The target is the HicB-like antitoxin of toxin-antitoxin system domain-containing protein from Bacteria candidate phyla.

Target sequence: MKKTGTAHKIYNYIAIFDPAEEGGFNVSFPAFPGCVTFGKTFEEAKGKAREVLGLWLEELFARRERIPMRKSRPIIDEVEVTVRTR

Starting nanobody, numbered sequentially rather than by an antibody scheme: QVQLQESGGGLVQAGGSLRLSCAASGSIPSNVQRGWYRQAPGKQREFVAISYLDITLYAGSVKGRFTISRDNAKNTVYLQMNSLEPEDTAVYYCNVWQNNKFYWGQGTQVTVSA

Computed backbone of the complex, before any changes:
């Protein structure tokens, strides 16, 4: 991380975009329970996700709280199974 | 099923104050997000304030003027709005994030006249 007069650091966290019943997407962050938002389109939801995550991290820094960190990125995948349901 | 009821909206002059209340039917755990959003005519619904445990967040346009708070005994969340400006005119909605979805109130109108 390089610092100048105004320090900035880049943070990356997994966001989950779940299609909402009423349309659009609900956004959540597994690393930050309670950090959720909503957008009427995927592009809007991405913008709102950046906004709320940024504010969340700034608040945690202001409170001097620990920020969840990972050494490696998780792998998110689908696992398909076939089951008899009748 | 949680139901939310906003109250406290109305007409106020610029520079004035209002306090919105959001009462919930049924118990809401302390570890879920409660929030306030607003929507002006022709605009997208926008985030205003969020409360989660002891964390509070505010949209930049309202920070320093609005305060979200909770009264868990009354199952109610509040929005204290000070130094109101005409640009704060909107329908204000409270919500709760639970069971992977937002539950919304019906909204309360806030109108700020110059």
């Amino acid at each position: 991380m390089k610092k100048t007069g105004t320090a900035h650091k880049i943070y990356n966290y997994i966001a989950i975009f779940d299609p909402a019943e009423e349309g659009g997407f609900n956004v959540s962050f597994p690393a930050f329970p309670g950090c959720v938002t909503f957008g009427k389109t995927f592009e809007e939801a991405k913008g709102k996700a950046r906004e709320v995550l940024g504010l969340w991290l700034e608040e945690l820094f202001a409170r001097r709280e620990r920020i969840p960190m990972r050494k490696s990125r998780p792998i998110i995948d689908e696992v398909e199974v076939t089951v008899r349901t009748r | 099923q949680v139901q939310l009821q906003e109250s406290g909206g109305g007409l106020v002059q610029a520079g004035g104050s209002l306090r919105l209340s959001c009462a919930a039917s049924g118990s809401i755990p302390s570890n879920v997000q409660r929030g306030w959003y607003r929507q002006a005519p022709g605009k997208q619904r926008e985030f205003v304030a969020i409360s989660y445990l002891d964390i509070t967040l505010y949209a930049g346009s309202v920070k320093g003027r609005f305060t979200i708070s909770r009264d868990n005994a009354k199952n109610t969340v509040y929005l204290q709005m000070n130094s109101l400006e005409p640009e704060d005119t909107a329908v204000y909605y409270c919500n709760v994030w639970q069971n992977n979805k937002f539950y919304w109130g019906q909204g309360t109108q806030v109108t700020v006249s110059a």

Every structure and effect described here comes from computational prediction, not from measurement.

## Variant 1: I55T and F102V

With I55T and F102V in place, binding is expected to decrease relative to the starting nanobody, which remains the working design. Originally, binder I55 in CDR2 rests against target W56, and F102 in CDR3 covers target N26, V36, T37 and F38. The variant cannot be placed reliably on the target. Both mutations remove nonpolar surface, a plausible cause, but their effects cannot be separated.

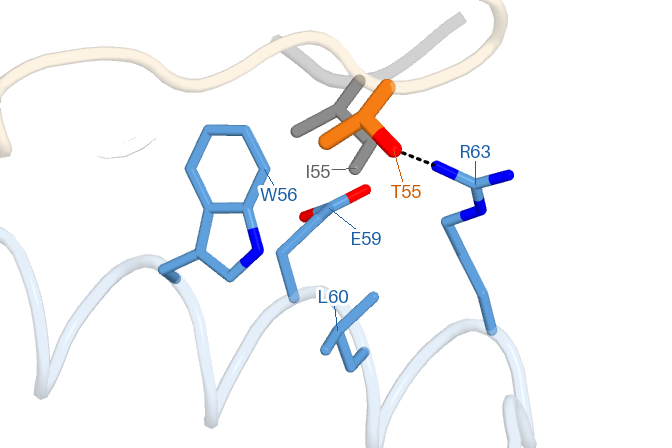
I55T beside target W56, E59, L60 and R63, with the old side chain gray, the new one orange and target residues blue. Each close-up shows one of several predicted models, with close polar atoms joined by dashes; the discussion ignores those that don't recur across predictions.

## Variant 2: Q33S and N100R

Introduced into this binder, Q33S and N100R are a predicted improvement for binding. In CDR1, Q33 hydrogen bonds to the target backbone at G34 and V36; the shorter serine keeps the G34 bond and nestles against that residue. Binder N100 only grazes target N26, whereas arginine reaches target I16 and forms a salt bridge with D18. Binder W97 also gains target S28. Either mutation could supply the benefit, and both enter the working design.

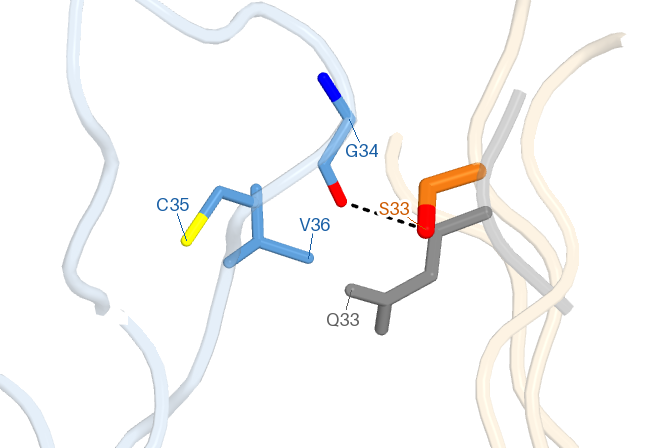
Q33S beside target G34, C35 and V36.

## Variant 3: I50F and W97I

Against the target, I50F and W97I make for a far worse predicted binder, and neither is kept. Binder I50 lies at the fringe of target G34, V36, V52 and W56, while W97 spreads over the strand residues N26, S28 and V36. No dependable complex emerges for the variant. Isoleucine probably cannot replace the broad tryptophan ring, although added bulk at position 50 may contribute.

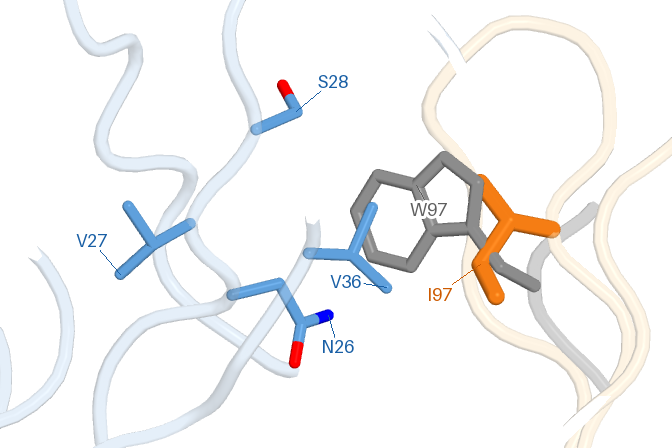
W97I with target N26, V27, S28 and V36.

## Variant 4: I55S and T56I

Calculations indicate that I55S with T56I disfavors complex formation, so the working design stands. Serine still meets target W56, and binder position 56 stays peripheral, skimming target E59 and now R63. The contacts change too little to explain the result, though a small polar serine may be a poorer partner for tryptophan.

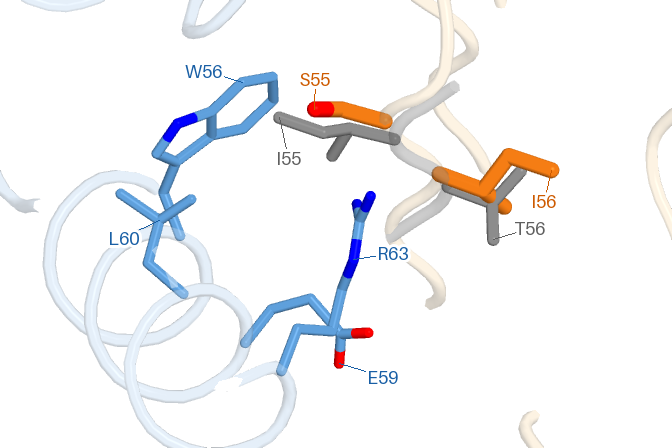
I55S and T56I near target W56, E59, L60 and R63.

## Variant 5: I55F and L57S

The change is I55F with L57S, and the modelled hold on the target is looser. Phenylalanine extends the reach of binder position 55 from target W56 to E59, L60 and R63. However, binder L57 lies against L55, W56 and E59 of the target helix, and serine scarcely reaches the first two. The loss there may outweigh the added contact, and the pair is dropped.

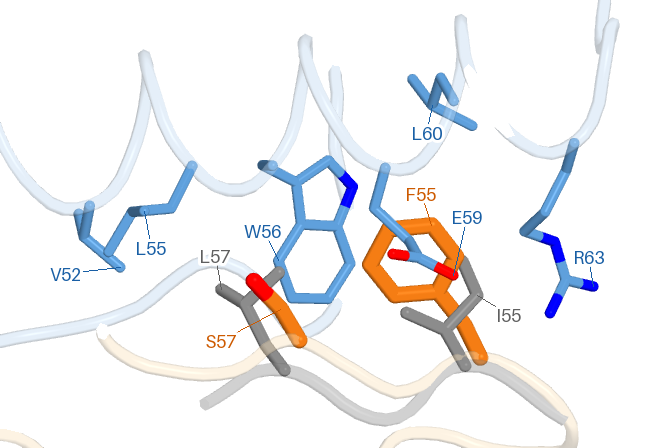
I55F and L57S with target V52, L55, W56, E59, L60 and R63.

## Variant 6: S33G and F102Y

Once S33G and F102Y are made, binding is expected to fall sharply below that of the working design, which is retained. Binder S33 hydrogen bonds to the backbone of target G34, and F102 sits along the target strand from V36 to F38. The variant's position on the target is uncertain, so any explanation is tentative: glycine may loosen CDR1, or the tyrosine hydroxyl may fit poorly against the strand.

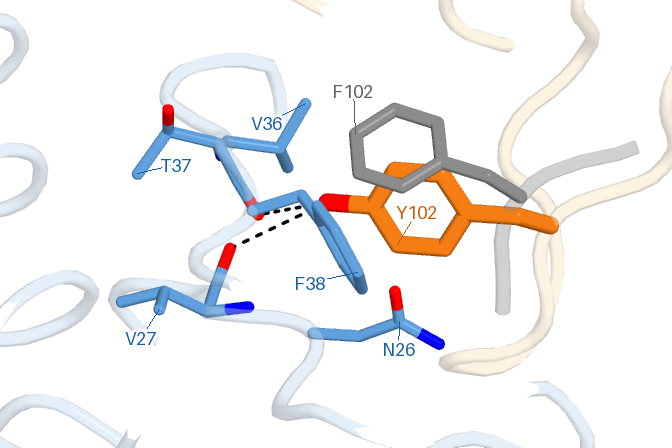
F102Y beside target N26, V27, V36, T37 and F38.

## Variant 7: L57R and W97M

In this binder, L57R and W97M are a large predicted setback and are discarded. Binder L57 engages the target helix around W56, and W97 engages the strands, so both surfaces are disturbed at once. No trustworthy arrangement is found for the variant. Arginine brings charge to a largely nonpolar patch and methionine lacks a flat aromatic face; either could be responsible.

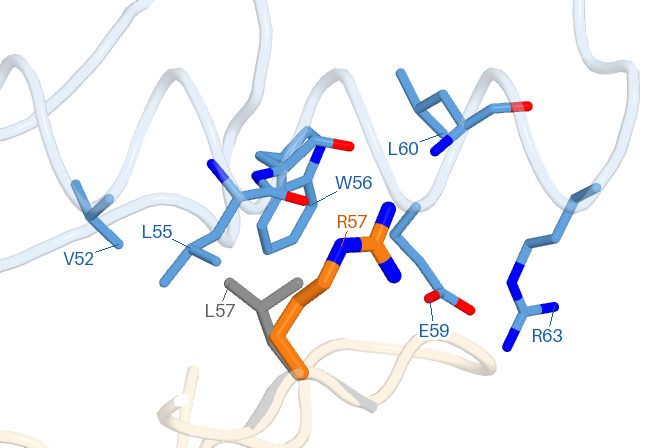
L57R, with the variant laid onto the earlier design's pose, near target V52, L55, W56, E59, L60 and R63.

## Variant 8: L57I

On its own, L57I makes for a better predicted binder and joins the working design. Isoleucine meets the same target residues as leucine, L55, W56 and E59, so a change of partners does not explain the gain. The side chains are equal in size but branch at different carbons, which suggests that branching nearer the backbone fits this helix more snugly.

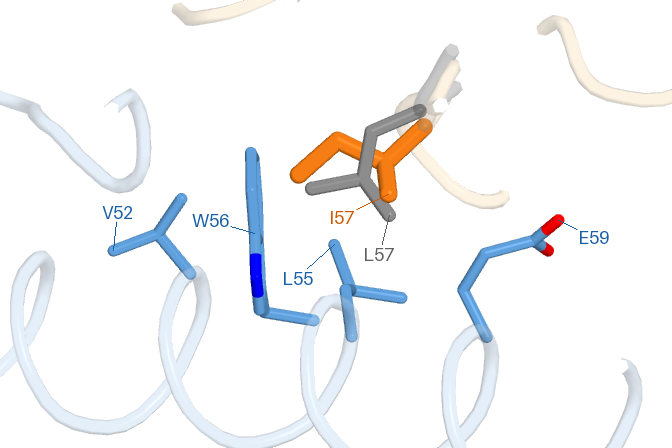
L57I against target V52, L55, W56 and E59.

## Variant 9: I50L and R100N

By calculation, I50L with R100N favors complex formation, and both are carried forward. Binder I50 only approaches target W56, whereas leucine settles against it. Returning to asparagine at position 100 gives up the salt bridge to target D18. In the framework, binder Q44 gains contact with target E44 and the R45 backbone hydrogen bonds to target K48, while Y37 and R45 leave target F38. Binder F102 also loses target N26. Closer contact with W56 is a plausible source of the gain, and the D18 bridge appears dispensable.

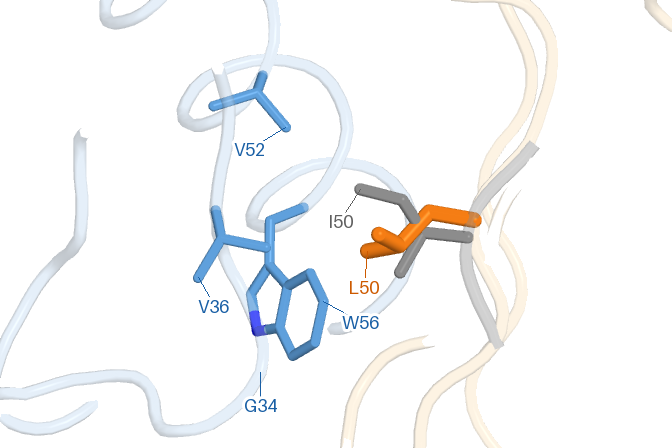
I50L among target G34, V36, V52 and W56.

## Variant 10: L50I and N100K

The mutations are L50I and N100K, and the computed grip is looser. Isoleucine withdraws from target W56, lysine merely brushes target N26 without pairing with D18, and binder W97 loses target S28, although F102 regains N26. Together with the previous variant, this points to leucine at position 50, though neither isolates it. The working design keeps L50 and N100.

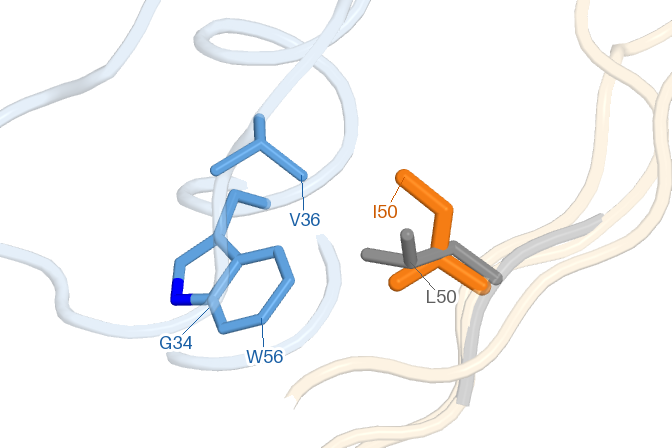
L50I near target G34, V36 and W56.

## Variant 11: T56K, Q98L and F102L

With T56K, Q98L and F102L, binding is expected to increase, and all three pass into the working design. Like phenylalanine, binder L102 makes a backbone hydrogen bond to target N26 and lies on T37 and F38, but it gives up V36. Binder position 56 remains marginal, near target E59 and now R63, and position 98 has no consistent partner before or after. Elsewhere, binder F47 gains target E51 and V52, and W97 gains target V27. The nanobody may therefore seat more closely, though no single mutation can be credited.

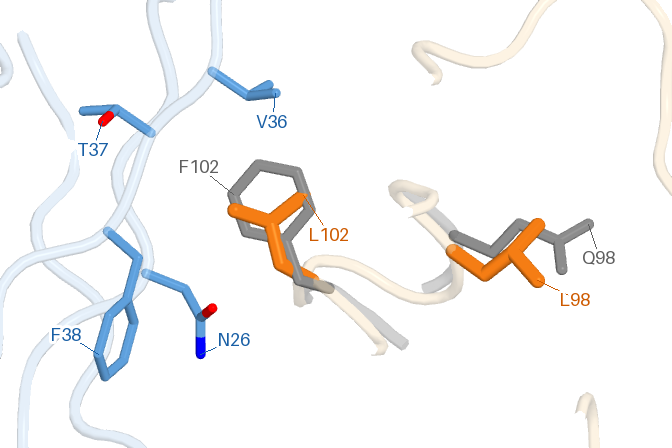
F102L and Q98L with target N26, V36, T37 and F38.

## Variant 12: S33G and D54E

Introduced together, S33G and D54E are a predicted setback and are left behind. Glycine loses the hydrogen bond from binder S33 to target G34. Glutamate keeps the backbone hydrogen bond from position 54 to target R63 but loses the salt bridge, despite carrying the same charge as aspartate. New contacts from binder I55 to target E59 and R63 apparently fail to compensate.

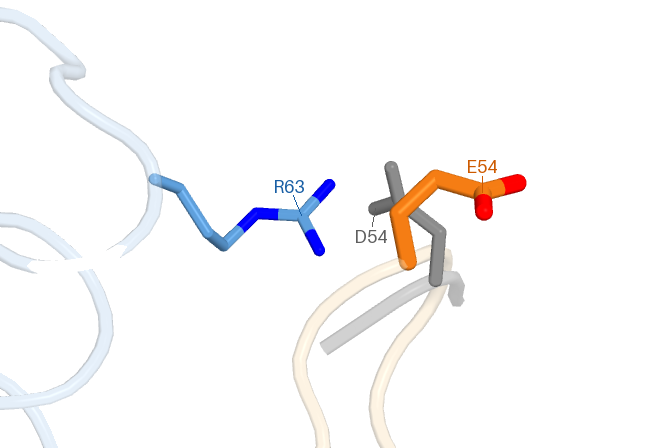
D54E beside target R63.

## Variant 13: I55A and K56R

Against this target, I55A and K56R make for a worse modelled binder, leaving the working design unchanged. Alanine hardly reaches target W56, where isoleucine rested, and arginine stays at the margin near target E59. Binder D54 also loses its salt bridge with target R63, and F47 loses target E51 and V52. A new salt bridge between binder K101 and target E22 seems insufficient to offset this retreat from the helix.

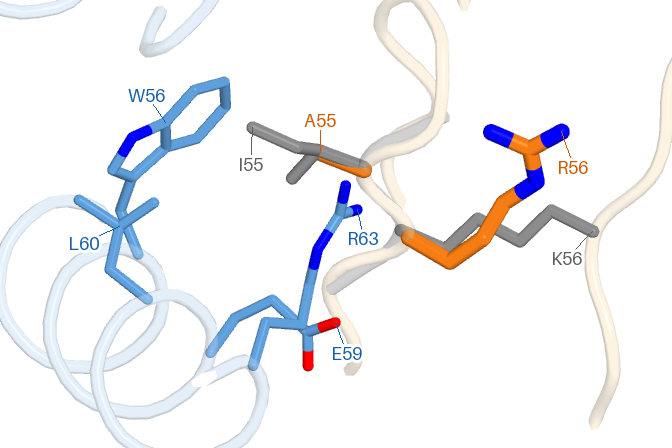
I55A and K56R near target W56, E59, L60 and R63.

## Variant 14: L50F and I55M

Calculations indicate that L50F with I55M disfavors complex formation, and neither is adopted. Both binder positions keep their contact with target W56, while phenylalanine adds target C35 and V52 and methionine adds E59, L60 and R63. These wider contacts do not account for the decline. Crowding, or the cost of ordering a flexible methionine, may be involved.

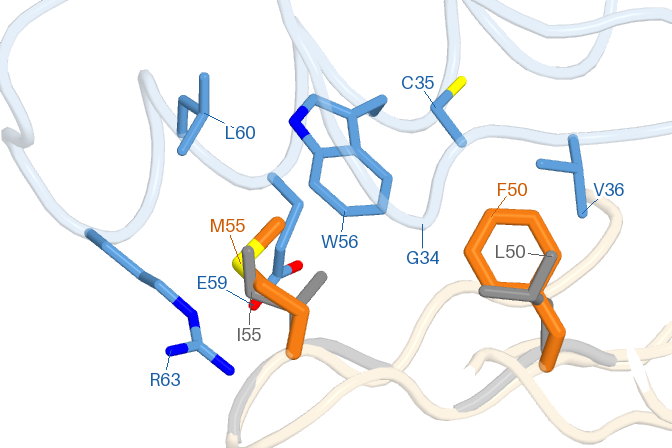
I55M and L50F with target G34, C35, V36, W56, E59, L60 and R63.

## Variant 15: D54Y

The change is D54Y, and the predicted hold is about the same. Binder D54 forms a salt bridge with target R63 but lies near the negatively charged E65. Tyrosine keeps the backbone hydrogen bond to R63, leans on both residues and hydrogen bonds to E65, while binder I55 gains target E59. Losing an attraction and relieving a repulsion may roughly cancel. The working design retains D54.

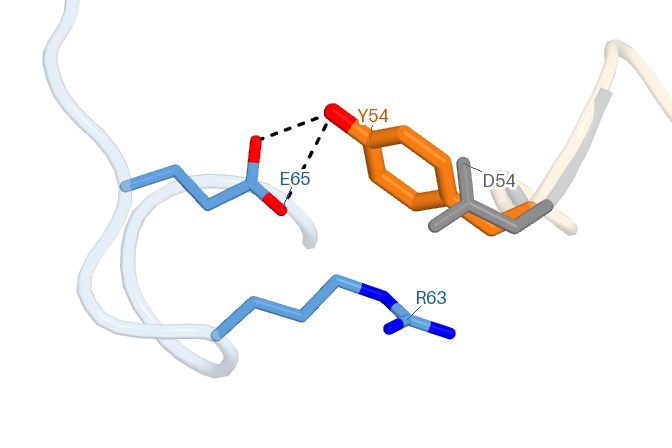
D54Y beside target R63 and E65.

## Variant 16: S33R and Y58Q

Once S33R and Y58Q are introduced, binding is expected to drop steeply, and both are set aside. Arginine exchanges serine's hydrogen bond to the target G34 backbone for one to V36. Binder position 58 only skirts target L55 in either form. Although binder K101 gains a salt bridge with target E21, F47 loses target E51 and V52, and W97 loses V27. The long arginine may be propping the surfaces apart.

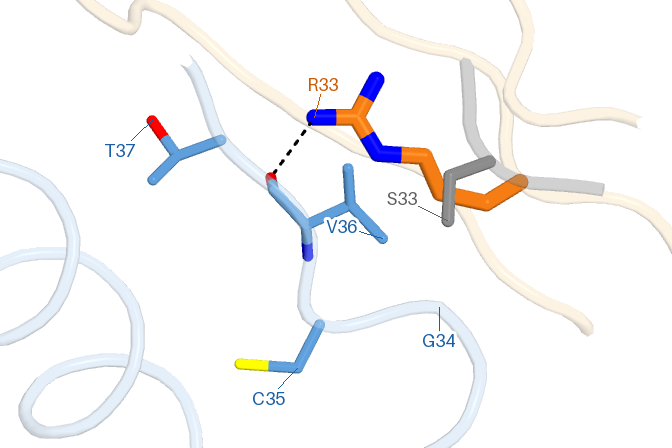
S33R with target G34, C35, V36 and T37.

## Variant 17: S33K, W97Y and L102F

Placed in this binder, S33K, W97Y and L102F are a severe predicted setback, and none is retained. Lysine touches target V36 but lacks serine's bond to G34. Tyrosine keeps target N26 and V36 without tryptophan's reach to V27 and S28. Binder F102 adds side-chain contact with target N26 and V36, while the backbone hydrogen bond to N26 passes from binder position 102 to N100. Binder F47 again loses target E51 and V52, consistent with a long residue at 33 disturbing the fit, though the smaller ring at 97 may matter as much.

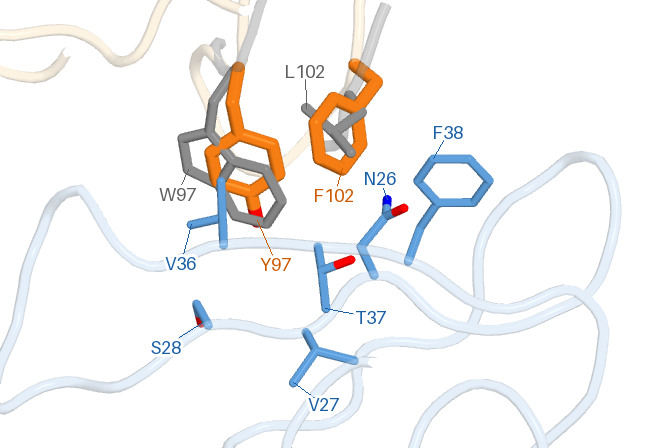
L102F and W97Y with target N26, V27, S28, V36, T37 and F38.

## Variant 18: Y52F, Y58W and W97V

Together, Y52F, Y58W and W97V make for a far worse predicted binder, so the working design stands. Binder F52 preserves tyrosine's contacts with target P33, G34 and W56, and position 58 still only grazes target L55. Valine keeps just N26 of tryptophan's target partners, making W97V the likeliest cause. Binder Y37 also loses its hydrogen bond to target T37, and F47 loses E51 and V52. Gains by binder L50 at target V36 and by N100 at target D18 and P19 do not appear to compensate.

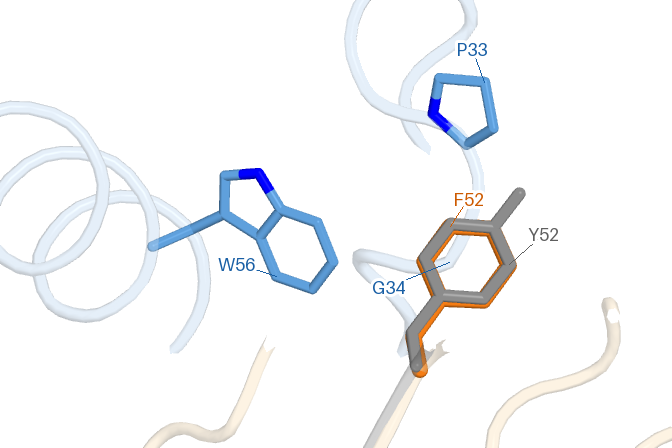
Y52F beside target P33, G34 and W56.

## Variant 19: L50K, Y52G and N100D

By calculation, L50K, Y52G and N100D strongly disfavor complex formation, and they are not kept. Binder L50 and Y52 both contact target W56, while N100 lies at the edge of target D18 and N26. The variant yields no reliable binding geometry. Lysine could bury a charge, glycine removes an aromatic ring and aspartate might repel D18, but their contributions are unresolved.

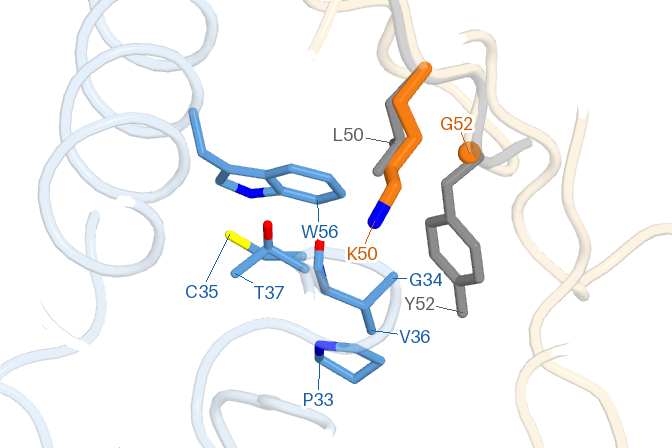
L50K and Y52G, with the variant laid onto the earlier design's pose, near target P33, G34, C35, V36, T37 and W56.

## The final design and what the target favors

The best design is variant 11, which carries Q33S, I50L, T56K, L57I, Q98L and F102L. Its interface is modelled with confidence, and it is predicted to bind far better than the starting nanobody.

Final sequence: QVQLQESGGGLVQAGGSLRLSCAASGSIPSNVSRGWYRQAPGKQREFVALSYLDIKIYAGSVKGRFTISRDNAKNTVYLQMNSLEPEDTAVYYCNVWLNNKLYWGQGTQVTVSA

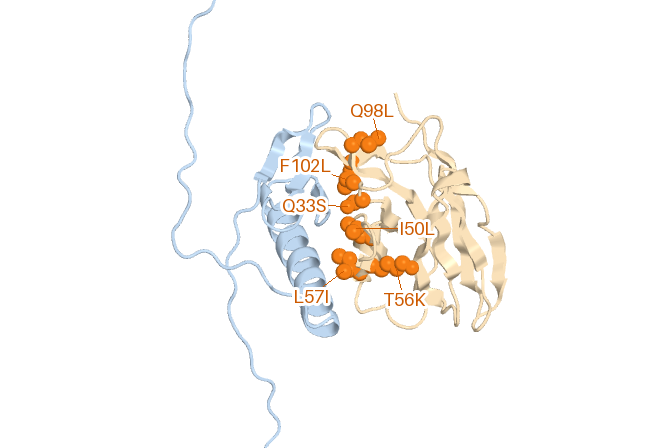
The whole final complex, with the target pale blue, the binder pale orange and side chains that differ from the start as orange spheres.

The predictions favor a binder that surrounds target W56 with closely fitted nonpolar side chains: leucine at 50, an aromatic ring at 52, and isoleucine at 55 and 57. Only L57I is shown to help on its own, so the other preferences are inferred from combined mutations. Binder position 54, facing target R63 and E65, accepts aspartate or tyrosine. The framework contributes too, with Q44, R45 and F47 along the target helix and Y37 and W104 at target T37 and F38.

On the target strands, the predictions favor tryptophan at binder position 97 and leucine at 102, with a small serine at 33 to hydrogen bond to the nearby G34 backbone of the target. They argue against replacing binder W97, shrinking or reshaping I55, putting glycine or a long basic residue at 33, and placing charge at 50 or 57. Extra contacts and peripheral salt bridges bring no dependable predicted gain; the fit of the central side chains appears to matter more.